Target, single-stranded DNA-binding protein (bacterial): MAFDNTVTVIGNVTRDPELRFTPGGMAVASFGVAWNRRKQDGEEEVSFFDITCFRDLAENVAESVAKGTRVVIFGTLQQRSWETQDGDKRSKVEILADEVAPSLRWATAEVRKNDRSGGGGPRAGGSSGGRPIANEPPPYDSDEEPF
Starting binder, a nanobody numbered sequentially from its first residue: QVQLVESGGGLVQPGGSLRLSCAASGSLNNFYLHGWYRQAPGKQRELVAHIIGRRYTVYADSVKGRFTISRDNAKNTVYLQMNSLKPEDTAVYYCNEEDASGLFDDGGPSGDGSSWGQGTQVTVSS

Structure prediction before any mutation:
Amino acid sequence: MAFDNTVTVIGNVTRDPELRFTPGGMAVASFGVAWNRRKQDGEEEVSFFDITCFRDLAENVAESVAKGTRVVIFGTLQQRSWETQDGDKRSKVEILADEVAPSLRWATAEVRKNDRSGGGGPRAGGSSGGRPIANEPPPYDSDEEPF
Amino acid sequence: QVQLVESGGGLVQPGGSLRLSCAASGSLNNFYLHGWYRQAPGKQRELVAHIIGRRYTVYADSVKGRFTISRDNAKNTVYLQMNSLKPEDTAVYYCNEEDASGLFDDGGPSGDGSSWGQGTQVTVSS
Repeated sequence: MAFDNTVTVIGNVTRDPELRFTPGGMAVASFGVAWNRRKQDGEEEVSFFDITCFRDLAENVAESVAKGTRVVIFGTLQQRSWETQDGDKRSKVEILADEVAPSLRWATAEVRKNDRSGGGGPRAGGSSGGRPIANEPPPYDSDEEPF
Repeated sequence: QVQLVESGGGLVQPGGSLRLSCAASGSLNNFYLHGWYRQAPGKQRELVAHIIGRRYTVYADSVKGRFTISRDNAKNTVYLQMNSLKPEDTAVYYCNEEDASGLFDDGGPSGDGSSWGQGTQVTVSS
């Protein structure tokens, strides 16, 4: 097995995840995560991470996570490279998520176990599937003091 | 333009195996969709399998458990291992490379790009 460079990031979703599908029907969801950090001089620093999810995780994320939701992402770093029409070479590092979880630091969550089919359609009971986590977190934790 | 060349087709008995190869003229990109389609006489072309990156695969229900798609980046080649072949697998098999940038948030070329091979015949008969 090849070695994977894994990463864990925590931050706030920058836009609602958008669900897309391959020709074969595999779900793909992409979104950004912002990490806000207050530096000791009082300035704020923002880092952005690009997240891509596949399969059932993508569907669950699209139903569970919205802009502003604070999430914990565990995944693998991957570089995407391409060439523009003008011939310029471009590259971007993305996180291919293995897990996405809502942060419970400032929120509670209701967890609904999916049916085996992954269907979000109506059933007895009328559930529409998962919902985004209800409350936005407070401003990020500003405790930067080293131990 | 990426050029794709299929090989490995042929005549095989039911229950037999074949390995199709699709050699690409350029490096395989982890974010391109690589796949195999097939077209039997009088039928529409149908997806058999596709792969993104090293491990995100999809198979048609009719081939799941019998066929395996894989890629070898060092050889710029995508493979389709076909086991337990049945007469209904008889078709011309085409490899395809598709720009999948529309599946990602930004960056990359437009999602209109698609390259097809010329096809390789697979015939399964007793």

Every structure and outcome below was computed by a prediction model, not measured in an assay, so whether any of these nanobodies really binds is unknown.

## Variant 1: G102E + P109W

Per the model, binding after G102E + P109W, relative to the parent sequence, moved neither up nor down, so the parent sequence was kept. Both mutations sat in CDR3. Gly102 had made a backbone hydrogen bond to target Arg20, and Glu102 held no steady contact. Pro109 had rested against target Trp82, while Trp109 packed on target Pro23. The pose also shifted: Phe104 gained packing on target Glu18 and Arg20, but Phe31 lost its contact with target Gln79 and Arg80. These gains and losses may have roughly cancelled.

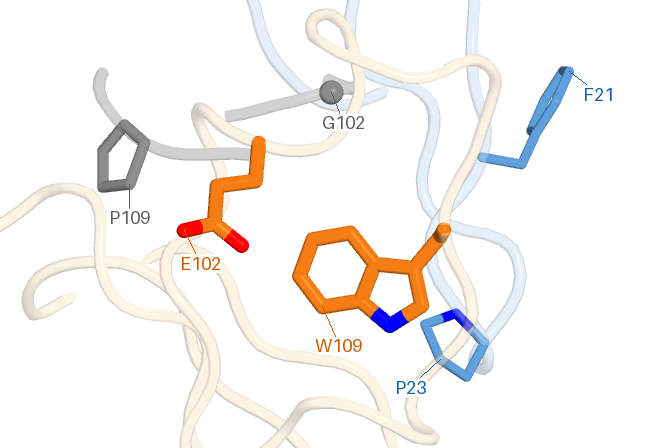
G102E and P109W near target Phe21 and Pro23, with the old side chains in gray, the new ones in orange and the target's residues in blue. The close-ups each come from a single predicted structure, whose polar contacts are dashed; some don't hold up in repeat predictions, and the text doesn't count them.

## Variant 2: I52S + G108A

If I52S + G108A was applied to the binder, binding was predicted to go down, and the parent sequence stayed. Ile52, in CDR2, had packed on target Met26 and Phe54. Gly108, in CDR3, had only grazed target Arg80 and Trp82. The model settled on no reliable structure for this variant, so its new contacts are unknown. One likely factor was that serine, small and polar, is a poor match for the hydrophobic Met26 and Phe54, though G108A was not tested separately.

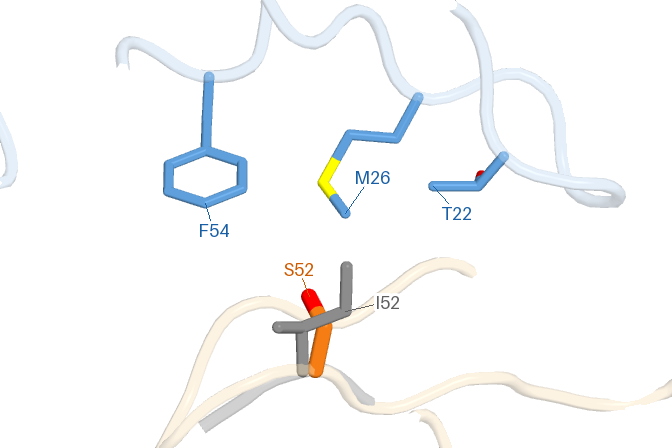
I52S near target Thr22, Met26 and Phe54.

## Variant 3: I52M + F104E

Looking at I52M + F104E, the predicted binding verdict was unfavorable, and the parent sequence was retained. Ile52 had packed on target Met26 and Phe54. Phe104, in CDR3, had packed on target Thr52 and made a backbone hydrogen bond to target Arg20. No trustworthy pose showed what replaced these contacts. Methionine is still hydrophobic, so the larger chemical change was at 104, where a charged acid replaced an aromatic ring. That may have mattered more, but the pair cannot be separated.

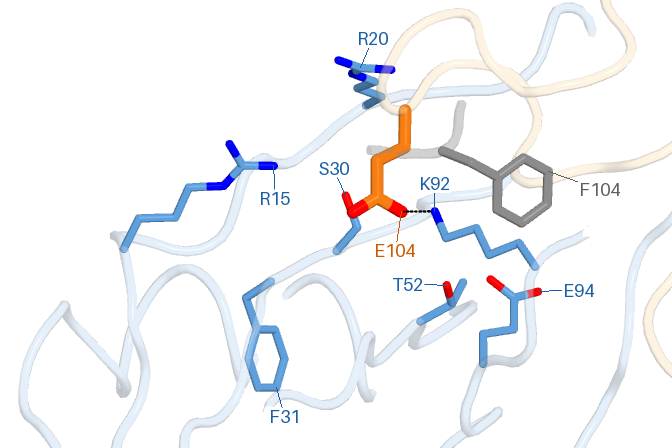
F104E near target Arg15, Arg20, Phe31, Thr52 and Glu94.

## Variant 4: N29D + F31N

The modelled consequence of N29D + F31N for complex formation with the target was a gain, and this variant became the parent sequence. Both mutations were in CDR1. Asn29 had used its side chain to hydrogen-bond to the backbone of target Ser81, and Asp29 packed on that residue instead. Phe31 had packed broadly on target Gln78, Gln79, Arg80, Glu94 and Leu96, whereas Asn31 made only light contact with Arg80, Ser81 and Trp82. Losing so much packing does not explain a gain. A possible contributor was that the binder's Asp105 no longer sat close to the like-charged target Asp50.

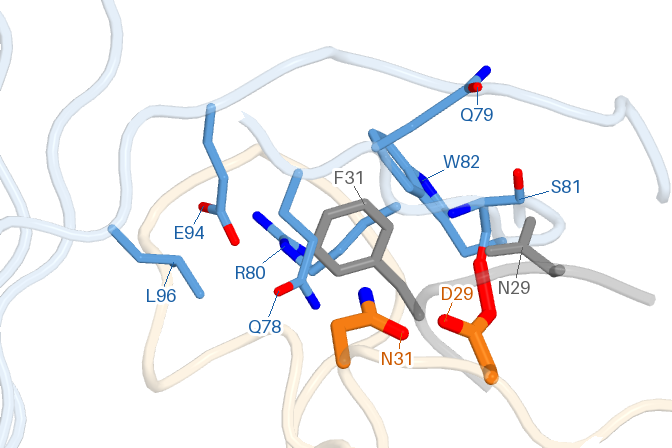
N29D and F31N near target Gln78, Arg80, Ser81, Trp82 and Glu94.

## Variant 5: N30D + P109N

Per the model, binding after N30D + P109N was about the same as for the parent sequence, which was therefore kept. In CDR1, Asn30 had packed on target Gln78, and Asp30 formed a hydrogen bond to it. In CDR3, Pro109 had no steady contact, and Asn109 only brushed target Glu83. Elsewhere, Asp105 and Asp106 lost their salt bridges with target Arg15 and Arg80, while Asn31 and Leu103 gained hydrogen bonds to target Ser81 and Arg20. The new hydrogen bonds may have offset the lost charge pairs.

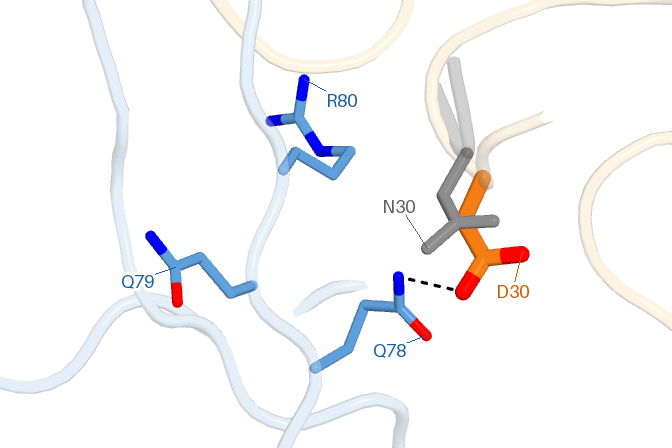
N30D near target Gln78, Gln79 and Arg80.

## Variant 6: I52L + V58P

If I52L + V58P was applied to the binder, binding was predicted to go down by a large margin, and the parent sequence stayed. Both positions were in CDR2. In this parent, Ile52 lightly touched target Thr22 and Phe54, and Val58 packed on target Gly24 and Met26. The variant gave no dependable pose. Proline's ring restricts the backbone, which may have disturbed the loop, although I52L could have contributed too.

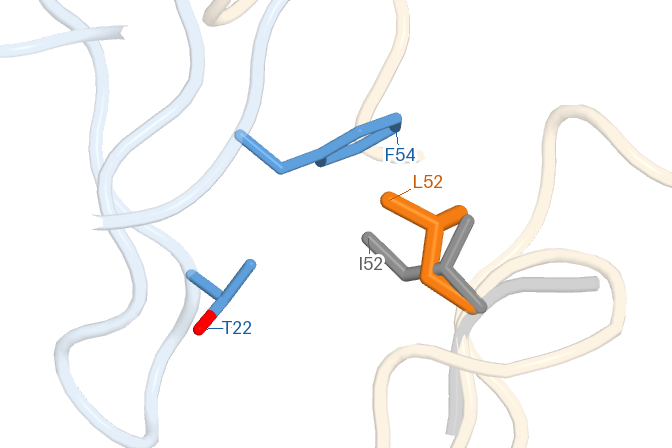
I52L near target Thr22 and Phe54.

## Variant 7: D29R + I52V + Y56T

Looking at D29R + I52V + Y56T, the predicted verdict was strongly unfavorable, and the parent sequence was retained. Asp29 had packed on target Ser81, Ile52 had made light contact with target Thr22 and Phe54, and Tyr56, in CDR2, had packed on target Met26, Phe54 and Leu96. The model could not place the new side chains with confidence. Threonine lacks the aromatic ring that had covered those three hydrophobic residues, a plausible cause, but the reversed charge at 29 was not ruled out.

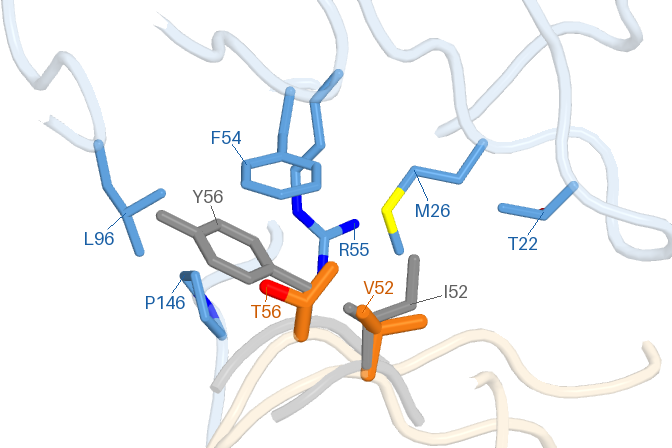
I52V and Y56T near target Thr22, Met26, Phe54 and Leu96.

## Variant 8: R55G + D106P

The modelled consequence of R55G + D106P for complex formation was a large loss, and the parent sequence was kept. Arg55, in CDR2, had formed a salt bridge with target Asp98 and packed on target Phe147. Asp106, in CDR3, had formed one with target Arg80 and packed on target Trp82. No reliable structure emerged for the variant. Neither glycine nor proline carries a charge, so losing both pairs at once probably hurt.

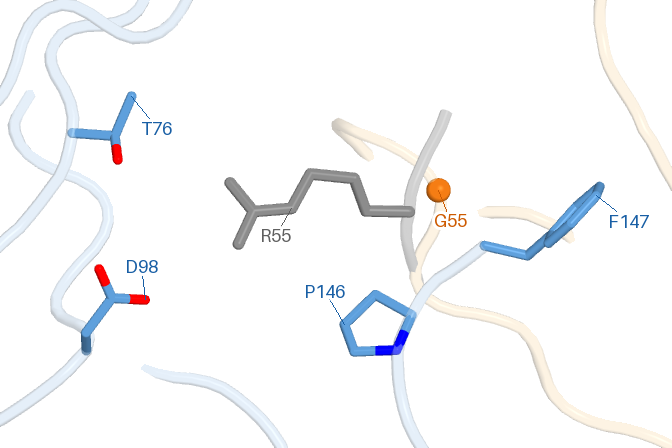
R55G near target Thr76, Asp98, Pro146 and Phe147.

## Variant 9: I52W + R55L + Y56Q

Per the model, binding after I52W + R55L + Y56Q moved downward relative to the parent sequence, which stayed in place. All three mutations were in CDR2. Ile52 had touched target Thr22 and Phe54, Arg55 had paired with target Asp98, and Tyr56 had packed on target Met26, Phe54 and Leu96. The new arrangement was too uncertain to read. As with Y56T, the aromatic ring at 56 was gone, and polar glutamine may have been a poor substitute, but the three changes remain entangled.

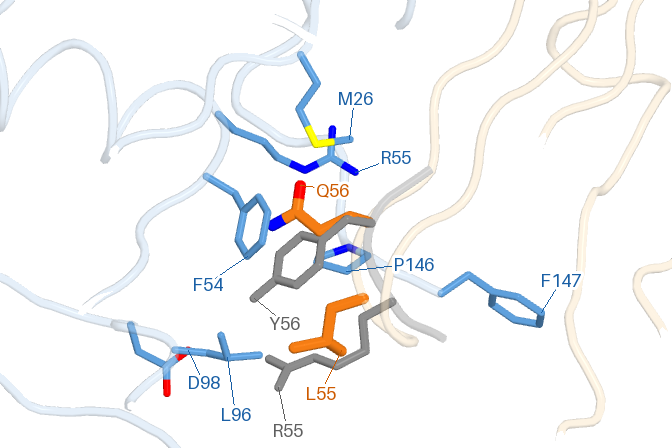
R55L and Y56Q near target Met26, Phe54, Leu96 and Asp98.

## Variant 10: N31F + D105S

If N31F + D105S was applied to the binder, binding was predicted to stay flat, and the parent sequence was kept. Phe31 regained packing on target Gln78, Gln79, Arg80 and Leu96, where Asn31 had made only light contact. In CDR3, Asp105 had formed a salt bridge with target Arg15. Ser105 instead made a backbone hydrogen bond to it and packed on target Asp50. The added aromatic packing may have been balanced by the lost charge pair.

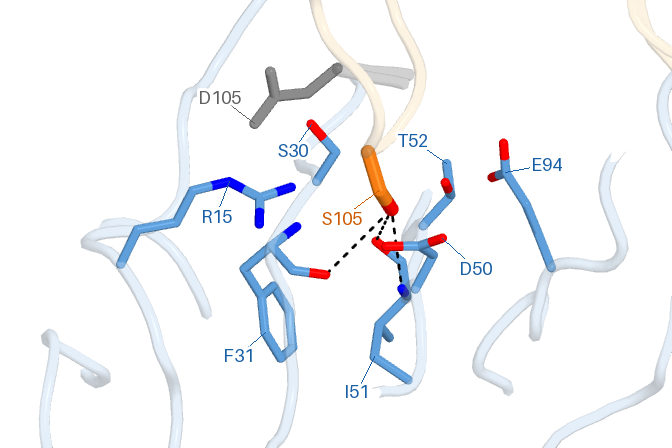
D105S near target Arg15, Ser30, Asp50 and Thr52.

## Variant 11: V58A

Looking at V58A, the predicted binding verdict was favorable, and the variant became the parent sequence. This mutation was tested alone, so the gain belongs to it. Val58, in CDR2, had packed on target Gly24 and Met26, while Ala58 only lightly touched Gly24. Phe104 also lost its packing on target Phe54. The contacts therefore do not explain the gain, although a smaller side chain may have eased crowding beside Gly24.

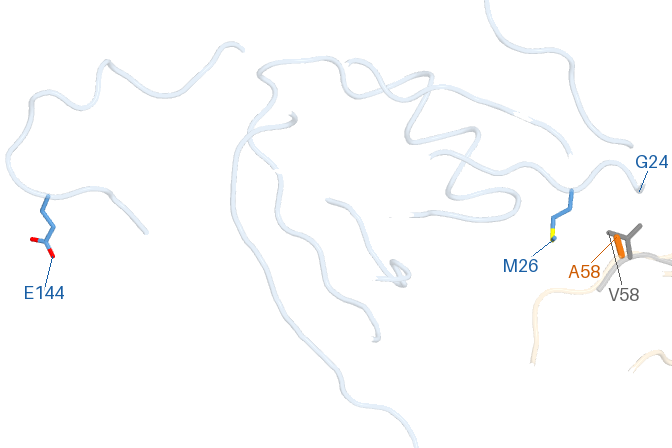
V58A near target Gly24, Met26 and Glu144.

## Variant 12: N30D + A100V

The modelled consequence of N30D + A100V for complex formation was a loss, and the parent sequence was retained. Asn30 had packed on target Gln78 and used its side chain to hydrogen-bond to the backbone of target Gln79. Asp30 had no steady contact. Position 100, in CDR3, made none before or after. Phe104 also lost packing on target Thr52. Losing the polar anchor at 30 was the likeliest cause, since Asp30 in the earlier, neutral variant had kept a hydrogen bond to Gln78.

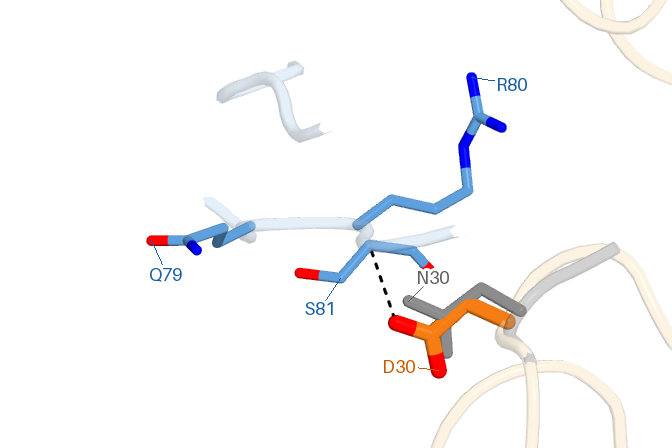
N30D near target Gln79, Arg80 and Ser81.

## Variant 13: D29E + A100V + S101A

Per the model, binding after D29E + A100V + S101A moved upward relative to the parent sequence, and this variant replaced it. Asp29 had bonded to the backbone of target Ser81, and Glu29 hydrogen-bonded to target Gln78. Val100 packed on target Phe54, where Ala100 had no steady contact. Position 101 changed from grazing target Trp82 to grazing target Arg80. As the pose shifted, Asn31 gained a hydrogen bond to target Glu94, while Asn30 lost its contacts with Gln78 and Gln79. The new hydrophobic contact between Val100 and Phe54 may have helped, but no single mutation can be credited.

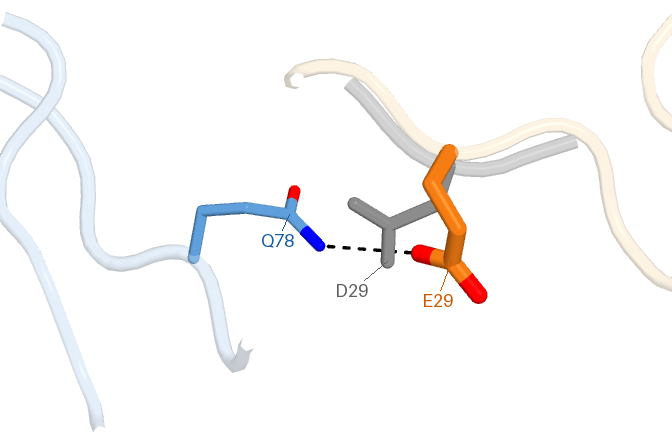
D29E near target Gln78.

## Variant 14: N30T + T57V

If N30T + T57V was applied to the binder, binding was predicted to go down, so the parent sequence stayed. Asn30 had lightly touched target Asp4, Gln78 and Leu96, while Thr30 packed on Gln78 and hydrogen-bonded to it. In CDR2, residue 57 kept its backbone hydrogen bond to target Arg55. Elsewhere, Glu29 and Asn31 lost hydrogen bonds to target Gln78 and Glu94, and Val100 lost its packing on target Phe54. Those losses may have outweighed the local gain at 30.

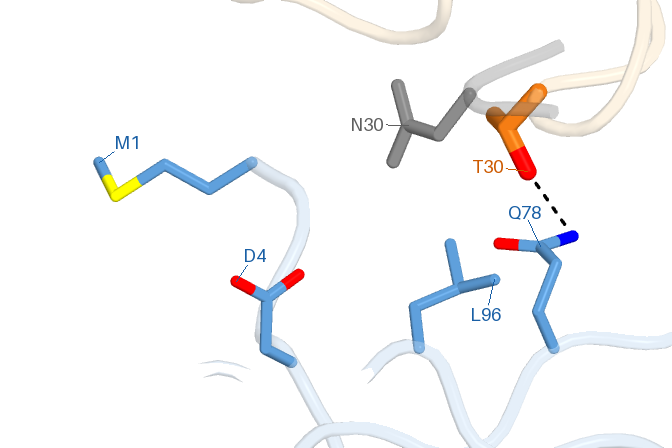
N30T near target Met1, Asp4, Gln78 and Leu96.

## Variant 15: N31Q + F104V

Looking at N31Q + F104V, the predicted verdict was strongly unfavorable, and the parent sequence was kept. Asn31 had packed on target Gln78 and hydrogen-bonded to target Glu94, while Gln31 made only light contact with Gln78 and Ser81. Phe104 had packed on target Glu18, Arg20, Val28, Ala29 and Ser30, and Val104 reached only Ser30. The pose shifted, and Asp106 gained a salt bridge with target Arg80. Valine's smaller, non-aromatic side chain probably covered too little surface, though N31Q may have added to the loss.

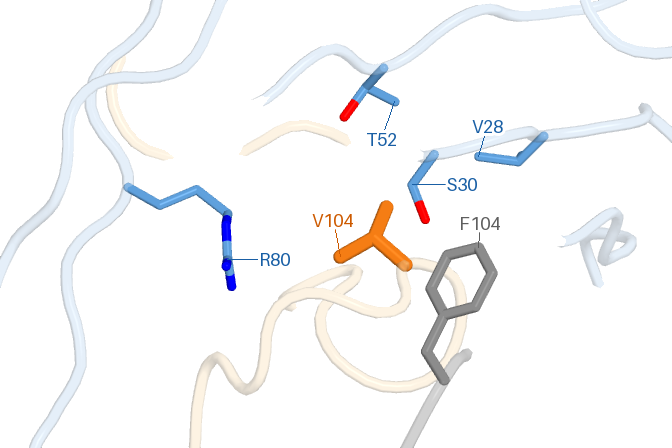
F104V near target Val28, Ser30, Thr52 and Arg80.

## Variant 16: N31S + R55I

The modelled consequence of N31S + R55I for complex formation was a large loss, and the parent sequence was retained. Ser31 kept the hydrogen bond to target Glu94 but lost the packing on target Gln78. Arg55 had formed a salt bridge with target Asp98, whereas Ile55 only grazed target Arg55. Val100 also lost its packing on target Phe54. Isoleucine cannot pair with an acid, and no new partner for Asp98 appeared, which may explain part of the drop.

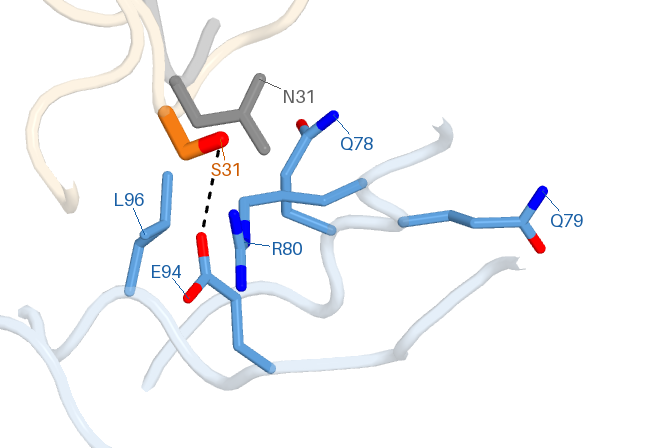
N31S near target Gln78, Gln79, Arg80 and Glu94.

## Variant 17: Y32R + R55G

Per the model, binding after Y32R + R55G moved upward relative to the parent sequence, and this variant replaced it. In CDR1, Tyr32 had no steady contact, and Arg32 lightly touched target Ser81. In CDR2, Arg55 gave up its salt bridge with target Asp98, and Gly55 touched nothing steadily. The binder's neighboring Arg54 then formed a salt bridge with Asp98. That replacement may be why losing Arg55 was tolerated here, but the share due to Y32R is unknown.

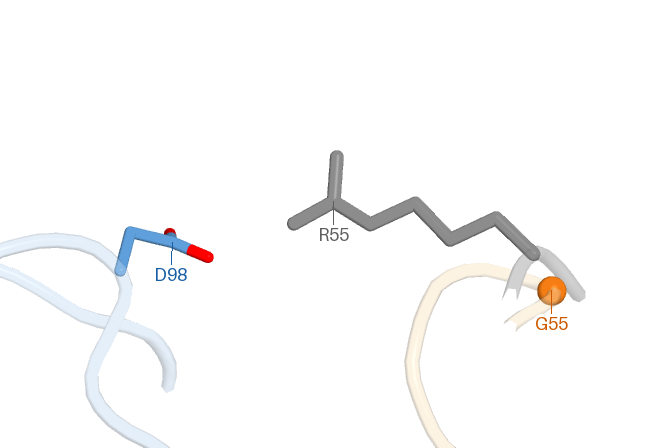
R55G near target Asp98.

## Variant 18: E29D + I52V

If E29D + I52V was applied to the binder, binding was predicted to stay flat, and the parent sequence was kept. Glu29 had lightly touched target Gln78 and Gln79, while Asp29 packed on Gln78. Val52 packed on target Met26 and Phe54, just as Ile52 had. Some CDR3 packing on target Arg80 and Val28 was lost. Both swaps preserved the character of the side chain, acidic at 29 and hydrophobic at 52, which fits the small effect.

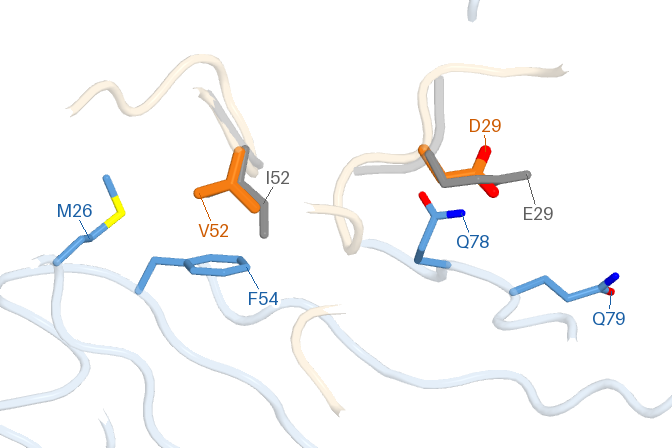
E29D and I52V near target Met26, Phe54, Gln78 and Gln79.

## What this target wants from a binder

The best design was the parent sequence left standing after the last variant, with binding predicted to be far stronger than the starting binder's: QVQLVESGGGLVQPGGSLRLSCAASGSLENNRLHGWYRQAPGKQRELVAHIIGRGYTAYADSVKGRFTISRDNAKNTVYLQMNSLKPEDTAVYYCNEEDVAGLFDDGGPSGDGSSWGQGTQVTVSS

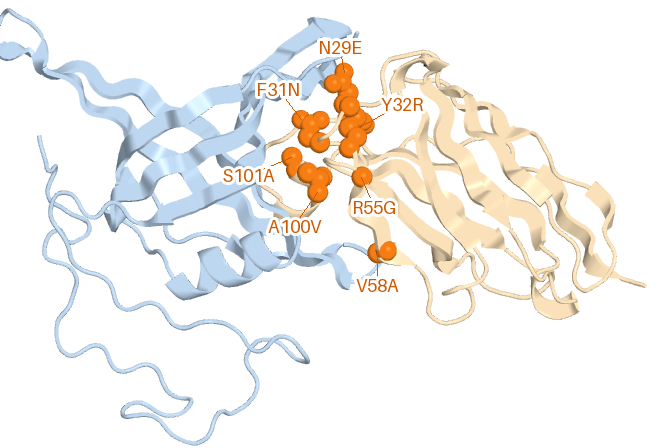
The whole final complex, with the target in pale blue, the binder in pale orange and the side chains that differ from the start as orange spheres.

The predictions favor a hydrophobic center. Position 52 packs on target Met26 and Phe54, and isoleucine or valine served there. Serine, methionine, leucine and tryptophan appeared only in losing combinations. Tyr56 covers the same patch, and both variants that removed its ring lost. Phe104 lies across target residues from Glu18 to Ser30, and replacing it with glutamate or valine also coincided with losses. None of these losses was isolated to one position.

At 58, small is favored: alanine alone improved the prediction, while proline came with a large loss. Around target Gln78 to Ser81 and Glu94, polar CDR1 residues fit well. An acidic residue at 29 and asparagine at 31 were present in the gains, although phenylalanine at 31 was neutral in one pairing. Asparagine remains the safer choice at 30, since its replacements were neutral at best.

Target Asp98 favors a positively charged partner. Arg54 can fill that role, so Arg55 is dispensable when Arg54 does so. Opposite Arg80, acidic CDR3 residues such as Asp99 are favored. The predictions advise against proline at 58 or 106, and against trading the central hydrophobic or aromatic side chains for polar ones.